Side-chain substitutions in a nanobody against a type III secretion co-chaperone

The starting design is a nanobody modelled against a helical face of an EscE/YscE/SsaE family type III secretion needle protein co-chaperone from Gammaproteobacteria.

Target sequence: MTDKSKNDENIHLSTIEEQLIEDKDGSYRDQLLSQLFSEASRLKGLKDQGAAPEDFSKIDSLLTAVVAAMEVVDKSWKQHHGQSKA

Starting nanobody: QVQLQESGGGLVQAGGSLRLSCAASGRTVSDLDMGWYRQAPGKEREFVATILSSGTTFYADSVKGRFTISRDNAKNTVYLQMNSLKPEDTAVYYCAATTLRAALLGDLSDPDLYWGQGTQVTVSS

Folding the sequences together gives this model.
């Protein structure tokens, strides 16, 4: 159930998808990507501080997941708005 | 199958400005994630800036506020406006058809990366 009449029932991934669909000027996309980019930068900084090898693997996995999330956000926005809806 | 041609490099004094250009052929730049990377002598190639096909831009912390990436779709060209240049900005600058993985994870072995030939930027103190 990805469609929702208001926001009091569902605050999961379907809410983000609905907001990306409504995001004609890309402001929401840019906000999400900025937050994810900031998180990726923080994770990279933790690696650069010389974490133990076991922590490197965990940080690398988290960093990869953040980048994948950015790719999904960008791709989802383009699928709905990439052809210039105007 | 995209070909990339950089231009606009040169010698400039610290505090100066320079604009790099990257003309693309074979593919439309607005369909690609485009970026700039740089490589100083003895160092690995590093991310500078990217413009996603959607238009969103990201910058390395070392250049944020001084460099601006942009594109002109009519000319199929990407630009890097570099202001307030510092000697540590001295490098060969490469235009690329790039990915978020290359920019953020440093995965420069990705076969989906396409590189230009590079243009030298030298900032004298």
């Amino acid at each position: 159930m990805t469609d929702k009449s208001k926001n009091d029932e569902n605050i999961h991934l379907s809410t983000i998808e609905e907001q990306l669909i409504e995001d004609k000027d890309g402001s929401y996309r840019d906000q999400l990507l900025s937050q994810l980019f900031s998180e990726a930068s923080r994770l990279k900084g933790l690696k650069d501080q010389g974490a133990a090898p076991e922590d490197f693997s965990k940080i690398d996995s988290l960093l990869t997941a953040v980048v994948a999330a950015m790719e999904v956000v960008d791709k989802s926005w383009k699928q709905h708005h990439g052809q210039s809806k105007a | 199958q995209v070909q990339l041609q950089e231009s606009g490099g040169g010698l400039v004094q610290a505090g100066g400005s320079l604009r790099l250009s990257c003309a693309a052929s074979g593919r439309t730049v607005s369909d690609l994630d485009m970026g700039w990377y740089r490589q100083a002598p003895g160092k690995e190639r590093e991310f500078v800036a990217t413009i996603l096909s959607s238009g969103t831009t990201f910058y390395a912390d070392s250049v944020k506020g001084r460099f601006t990436i942009s594109r002109d779709n009519a000319k199929n060209t990407v630009y890097l406006q570099m202001n307030s240049l510092k000697p540590e900005d001295t490098a060969v600058y490469y235009c690329a058809a790039t990915t978020l993985r290359a920019a953020l994870l440093g995965d420069l072995s990705d076969p989906d990366l396409y590189w230009g030939q590079g243009t030298q930027v030298t900032v004298s103190s």

Numbering is sequential along each chain, not by an antibody scheme. The nanobody's CDR2 loop hydrogen-bonds to target Arg29, Asp30, Asp74 and Lys78 and covers Leu33 and Phe37. Leucines 100, 104 and 105 of CDR3 lie across a largely nonpolar target patch that includes Phe37, Leu63, Val67 and Met70. All structures are computed, and every effect on binding comes from an interface score rather than an experiment.

1. Thr56 to Ser and Phe58 to Leu, both in CDR2, are predicted to boost binding greatly. Ser56 keeps the hydrogen bond to target Asp30 but now only rests against Arg29, while Leu58 retains target Leu33 and Phe37 and gives up Met70. Smaller side chains may let the loop settle better, though the contacts do not explain so large a gain. This design becomes the parent sequence, on which further substitutions are made.

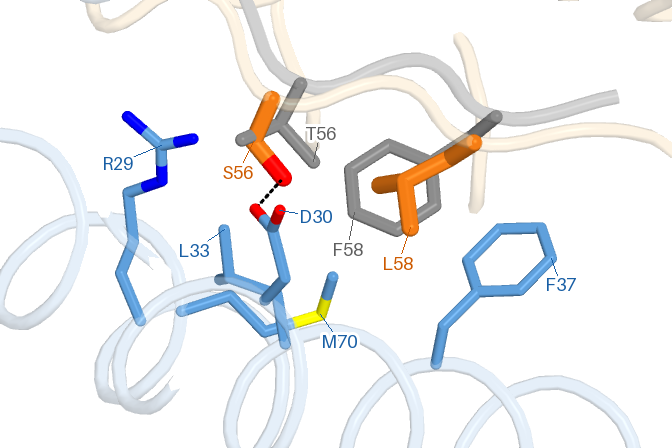
Thr56 to Ser and Phe58 to Leu, with old side chains gray, new ones orange, and target Arg29, Asp30, Leu33, Phe37 and Met70 blue. Only one of the repeated predictions is pictured each time, with dashes for its possible hydrogen bonds; a bond that most other predictions lack is treated as absent in the text.

2. With Ser56 to Phe and Leu58 to Trp, computed binding goes down sharply. Phe56 touches target Asp30, Leu33 and Ser34 but has no hydroxyl for the hydrogen bond, and Trp58 holds only target Phe37. The nanobody shifts, suggesting that the rings are too bulky for the original fit.

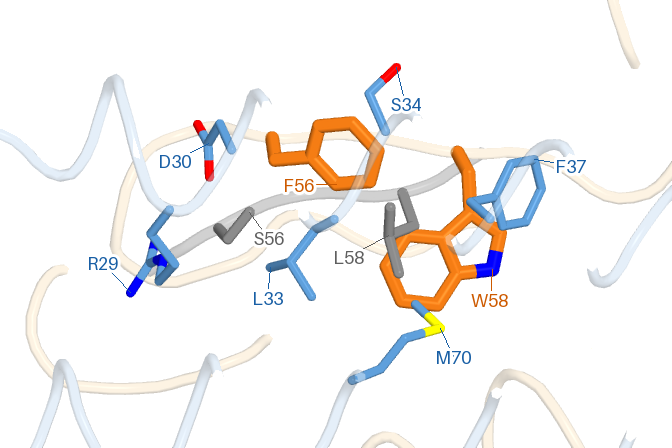
Ser56 to Phe and Leu58 to Trp beside target Asp30, Leu33, Ser34 and Phe37.

3. The design carrying Ser53 to Thr and Ser54 to Asp in CDR2 is far inferior by the score. In the parent sequence, Ser53 meets target Lys78, and Ser54 hydrogen-bonds to target Arg29 and Asp74 beside Trp77. The variant cannot be placed reliably, so repulsion between the new carboxylate and Asp74 is only a plausible cause.

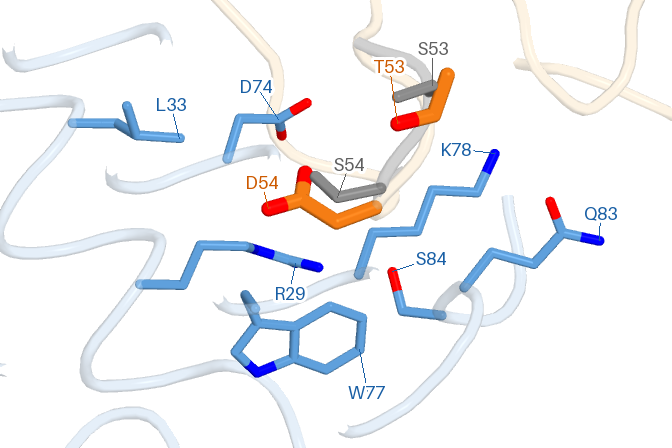
Ser53 to Thr and Ser54 to Asp, overlaid on the parent pose near target Arg29, Asp74, Trp77 and Lys78.

4. In CDR3, Ala103 to Ile and Leu104 to Phe are predicted to strengthen binding. Ile103 grazes target Lys44, where alanine had no steady contact. Phe104 keeps target Phe37, Ala40 and Val67, and trades Met70 for Ser41, Lys44 and Leu63. Binder Arg101 also gains a salt bridge to target Glu71. Broader coverage may account for the gain, but neither substitution is tested alone. Both enter the parent sequence.

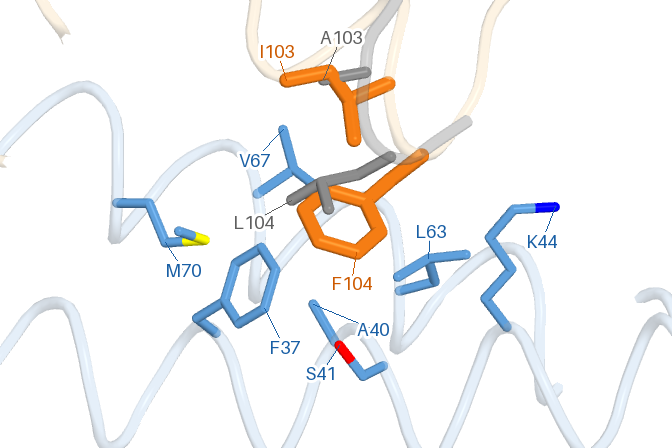
Ala103 to Ile and Leu104 to Phe with target Phe37, Ala40, Ser41, Lys44, Leu63 and Val67.

5. Ser56 to Gln with Phe104 to Asn is computed to be highly unfavorable. No dependable pose emerges. Glutamine may be too long to reproduce serine's bond to target Asp30, and a small polar amide is probably a poor replacement for the ring lying against target Phe37 and Val67.

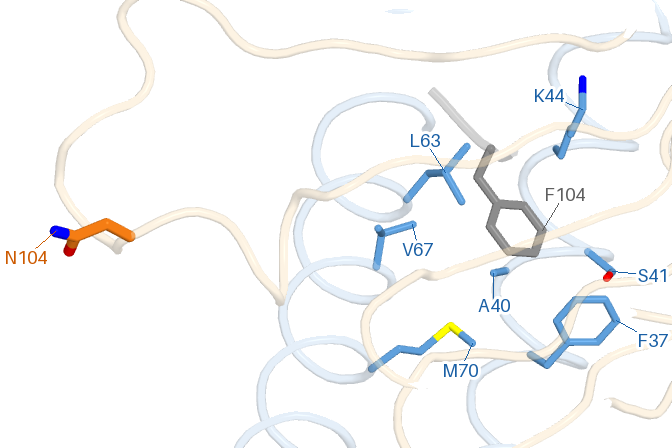
Phe104 to Asn, overlaid on the parent pose near target Phe37, Leu63 and Val67.

6. Leu52 to His and Ser54 to Met, both in CDR2, leave computed binding about unchanged. As the nanobody shifts, His52 moves from target Asp74 to Phe37, and Met54 exchanges serine's hydrogen bonds for contact with target Asp30, Leu33, Ser34 and Phe37. New packing seems to offset the lost polar bonds. The parent sequence is retained.

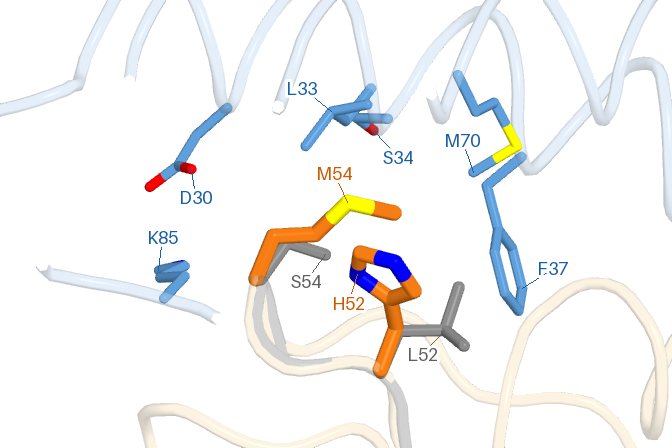
Leu52 to His and Ser54 to Met near target Asp30, Leu33 and Phe37, with the parent overlaid on the new pose.

7. Ser56 to Glu and Leu105 to Trp are predicted to weaken binding severely. Glu56 leaves target Asp30 for Ser34 and Phae37, perhaps repelled by the like charge. Trp105 keeps leucine's partners and adds a hydrogen bond to target Asp60, but the pose moves and binder Ser30 loses its backbone hydrogen bond to target Lys78. Local gains need not improve the whole interface.

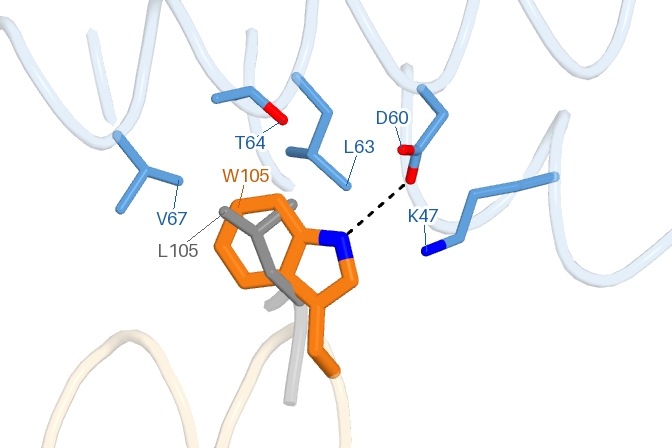
Leu105 to Trp among target Asp60, Leu63, Thr64 and Val67.

8. Computed binding goes down with Ser54 to Trp and Arg101 to Glu. Trp54 forfeits serine's hydrogen bonds and lies against target Leu33, Phe37 and Met70 in a shifted pose. In CDR3, Glu101 replaces the salt bridge to target Glu71 with a meeting of like charges. Either change could contribute.

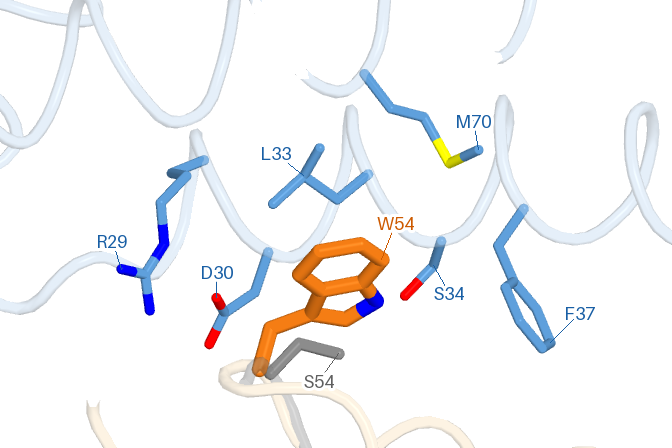
Ser54 to Trp near target Leu33, Phe37 and Met70, with the parent overlaid on the new pose.

9. Asp33 to Leu in CDR1, together with Phe104 to Trp, is far inferior by the score. Binder Leu33 removes a negative charge near target Asp74 but finds no steady partner. Trp104 keeps the phenylalanine's contacts and adds target Met70, while binder Ser30 and Ser53 lose contacts with target Lys78. The larger ring may disturb the fit elsewhere, although the change at 33 could do so too.

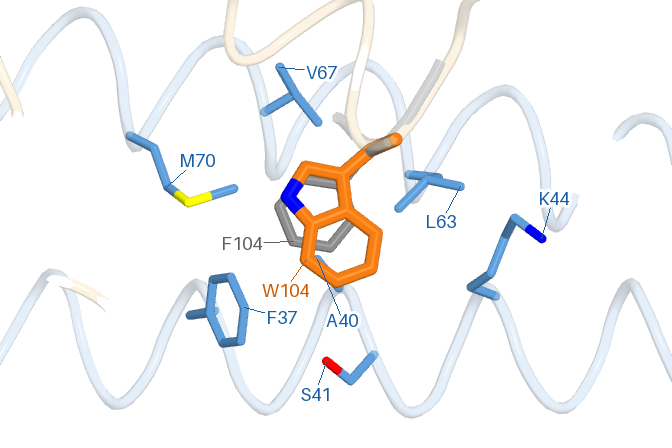
Phe104 to Trp with target Phe37, Lys44, Leu63, Val67 and Met70.

10. Ser56 to Asp and Ile103 to Asp are predicted to diminish binding greatly. The parent sequence has Ser56 bonded to target Asp30 and Ile103 brushing target Lys44, whereas the variant has no trustworthy placement. A carboxylate facing Asp30 is a likely liability, and any attraction between Asp103 and Lys44 appears insufficient to compensate.

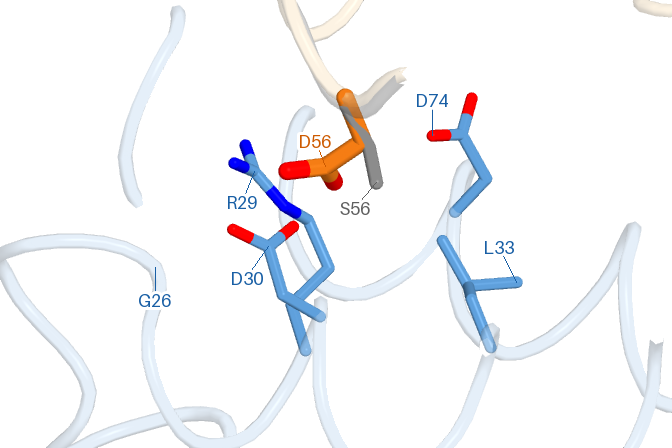
Ser56 to Asp, overlaid on the parent pose near target Arg29, Asp30 and Leu33.

11. Pairing Asp31 to Thr in CDR1 with Phe104 to Trp is computed to be unfavorable. Thr31 loses a faint contact with target Lys78, and Trp104 no longer reaches target Leu63. The backbone bond from binder Ser30 to Lys78 disappears again. Both designs containing Trp104 fall behind, which hints that the indole is oversized here.

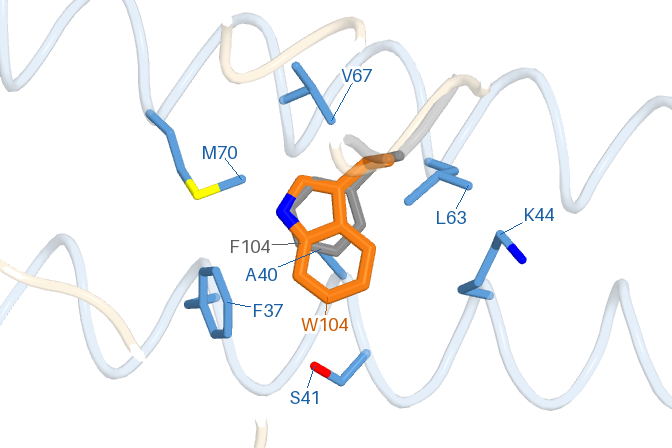
Phe104 to Trp beside target Phe37, Ala40, Ser41, Lys44 and Leu63.

12. Leu52 to His with Leu58 to Met is roughly level with the parent sequence by the score. In a shifted pose, His52 leaves target Asp74 for Leu33, Phe37 and Met70, while Met58 keeps target Phe37 and swaps Leu33 for Ser41 and Lys44. This looks like an alternative fit of similar quality, and it is not carried forward.

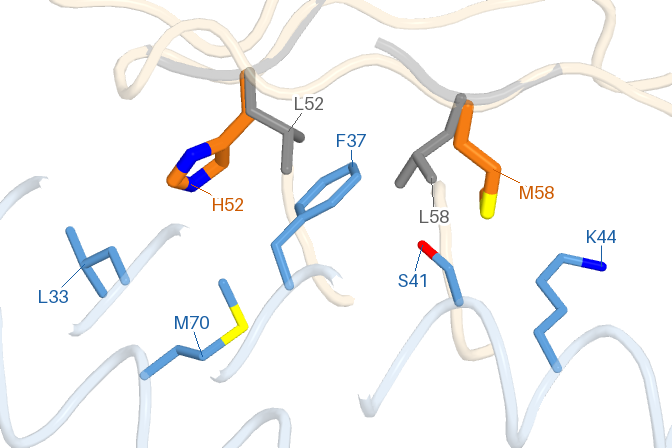
Leu52 to His and Leu58 to Met near target Leu33, Phe37, Lys44 and Met70, with the parent overlaid on the new pose.

13. With Thr28 to Asp in CDR1 and Leu52 to Asp, computed binding goes down steeply. Binder position 28 has no steady contact before or after. Asp52 loses leucine's contact with target Asp74 and only skims Phe37, as the nanobody shifts and loses contacts with target Lys78. Repulsion from Asp74 is a reasonable explanation.

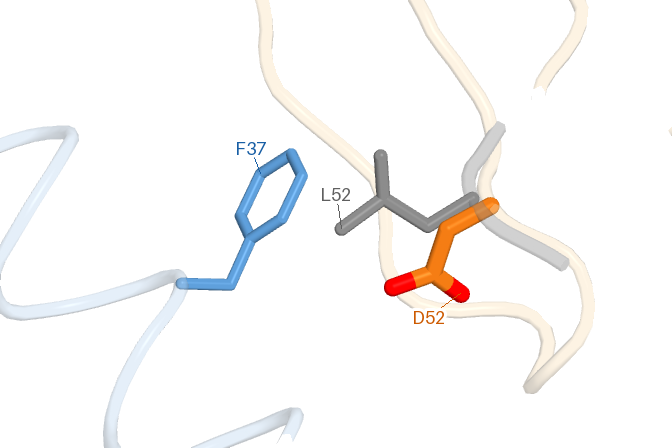
Leu52 to Asp near target Phe37, with the parent overlaid on the new pose.

14. Leu52 to Ile and Leu100 to Gln are computed to be strongly unfavorable. The nanobody adopts a different pose, with Ile52 against target Phe37 instead of Asp74. Gln100 has no steady partner, whereas leucine lay against target Met70 and Glu71. Losing that nonpolar support may matter, as may isoleucine's branching close to the backbone.

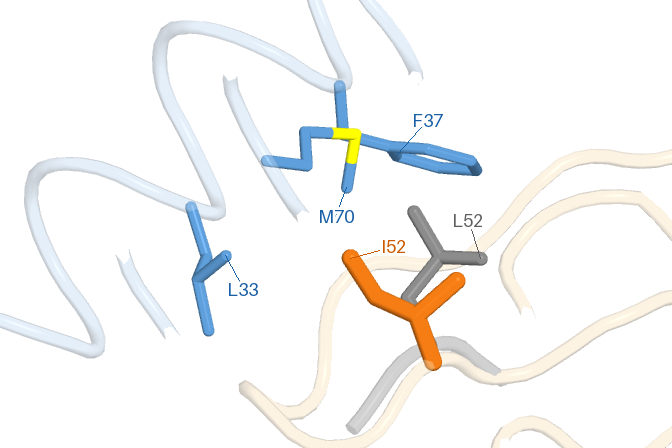
Leu52 to Ile near target Leu33, Phe37 and Met70, with the parent overlaid on the new pose.

15. Ser54 to Asp and Tyr59 to Phe, both in CDR2, are predicted to weaken binding. The pose shifts, Asp54 loses serine's contacts with target Arg29, Asp74 and Trp77, and Phe59 lacks tyrosine's light touch on target Phe37. As in design 3, an acid seems ill suited to a site where serine bonds to Asp74.

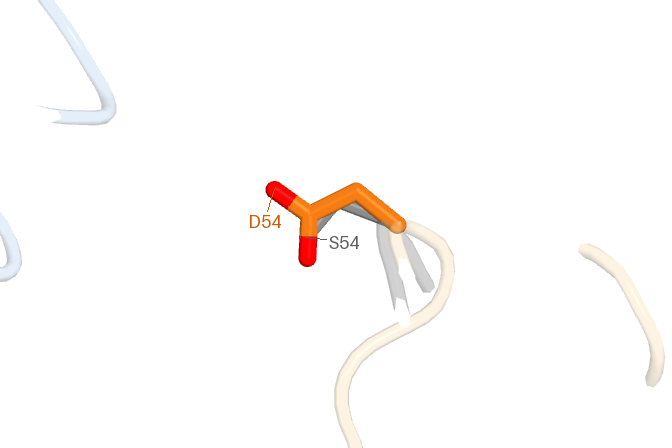
Ser54 to Asp, with the parent overlaid on the new pose and no target residue near enough to draw.

16. The design with Phe104 to Leu and Leu105 to Gln is superior by the score. Leu104 keeps target Phe37, Ala40 and Val67 and regains Met70, giving up Ser41, Lys44 and Leu63. Gln105 still lies along target Leu63 and Val67 but now hydrogen-bonds to Thr64, so its amide may suit this polar spot in the patch. Binder Ser53 and Ser54 also gain hydrogen bonds to target Lys78 and Asp74, respectively. The credit cannot be divided between the substitutions, and both are kept.

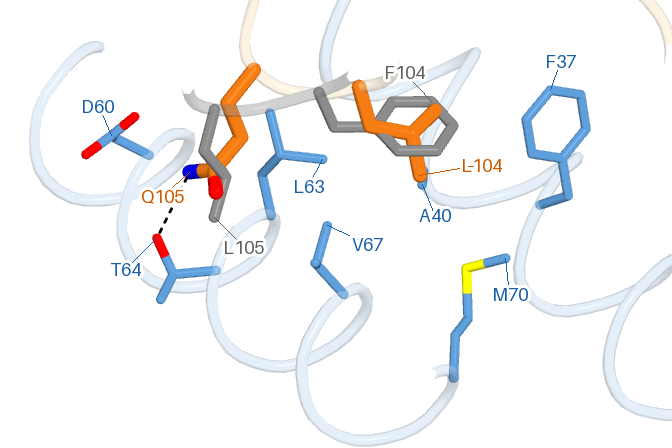
Phe104 to Leu and Leu105 to Gln with target Phe37, Leu63, Thr64, Val67 and Met70.

Design 16 is the best of the series and is far superior to the start by the score. Its net substitutions are Thr56 to Ser, Phe58 to Leu, Ala103 to Ile and Leu105 to Gln.

Final nanobody: QVQLQESGGGLVQAGGSLRLSCAASGRTVSDLDMGWYRQAPGKEREFVATILSSGSTLYADSVKGRFTISRDNAKNTVYLQMNSLKPEDTAVYYCAATTLRAILQGDLSDPDLYWGQGTQVTVSS

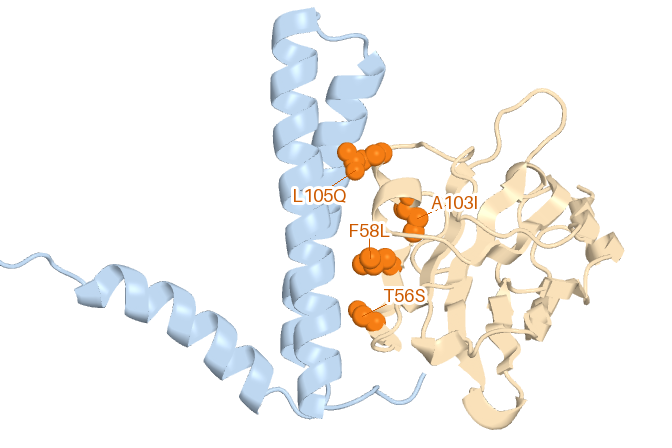
The final complex, with the target pale blue, the nanobody pale orange and side chains that differ from the start as orange spheres.

For this target, the predictions favor a nonpolar center bordered by hydrogen bonds, although paired substitutions make each positional preference an inference. In the center, binder Leu58, Leu100 and Leu104 cover target Phe37, Val67 and Met70. Position 104 also accommodates phenylalanine, but designs with tryptophan or asparagine there score lower. At the CDR3 edge, the best design has a glutamine at 105 that both packs and bonds to target Thr64, while the role of binder Ile103 remains unclear.

In CDR2, the predictions favor small, neutral hydroxyl side chains at 53, 54 and 56, facing target Lys78, Asp74 and Asp30, with leucine at 52. Histidine at 52, paired with methionine at 54 or 58, is tolerated without gain. They argue against acids at binder positions 52, 54, 56 and 101, all near target carboxylates, and against large rings at 54, 56 and 58.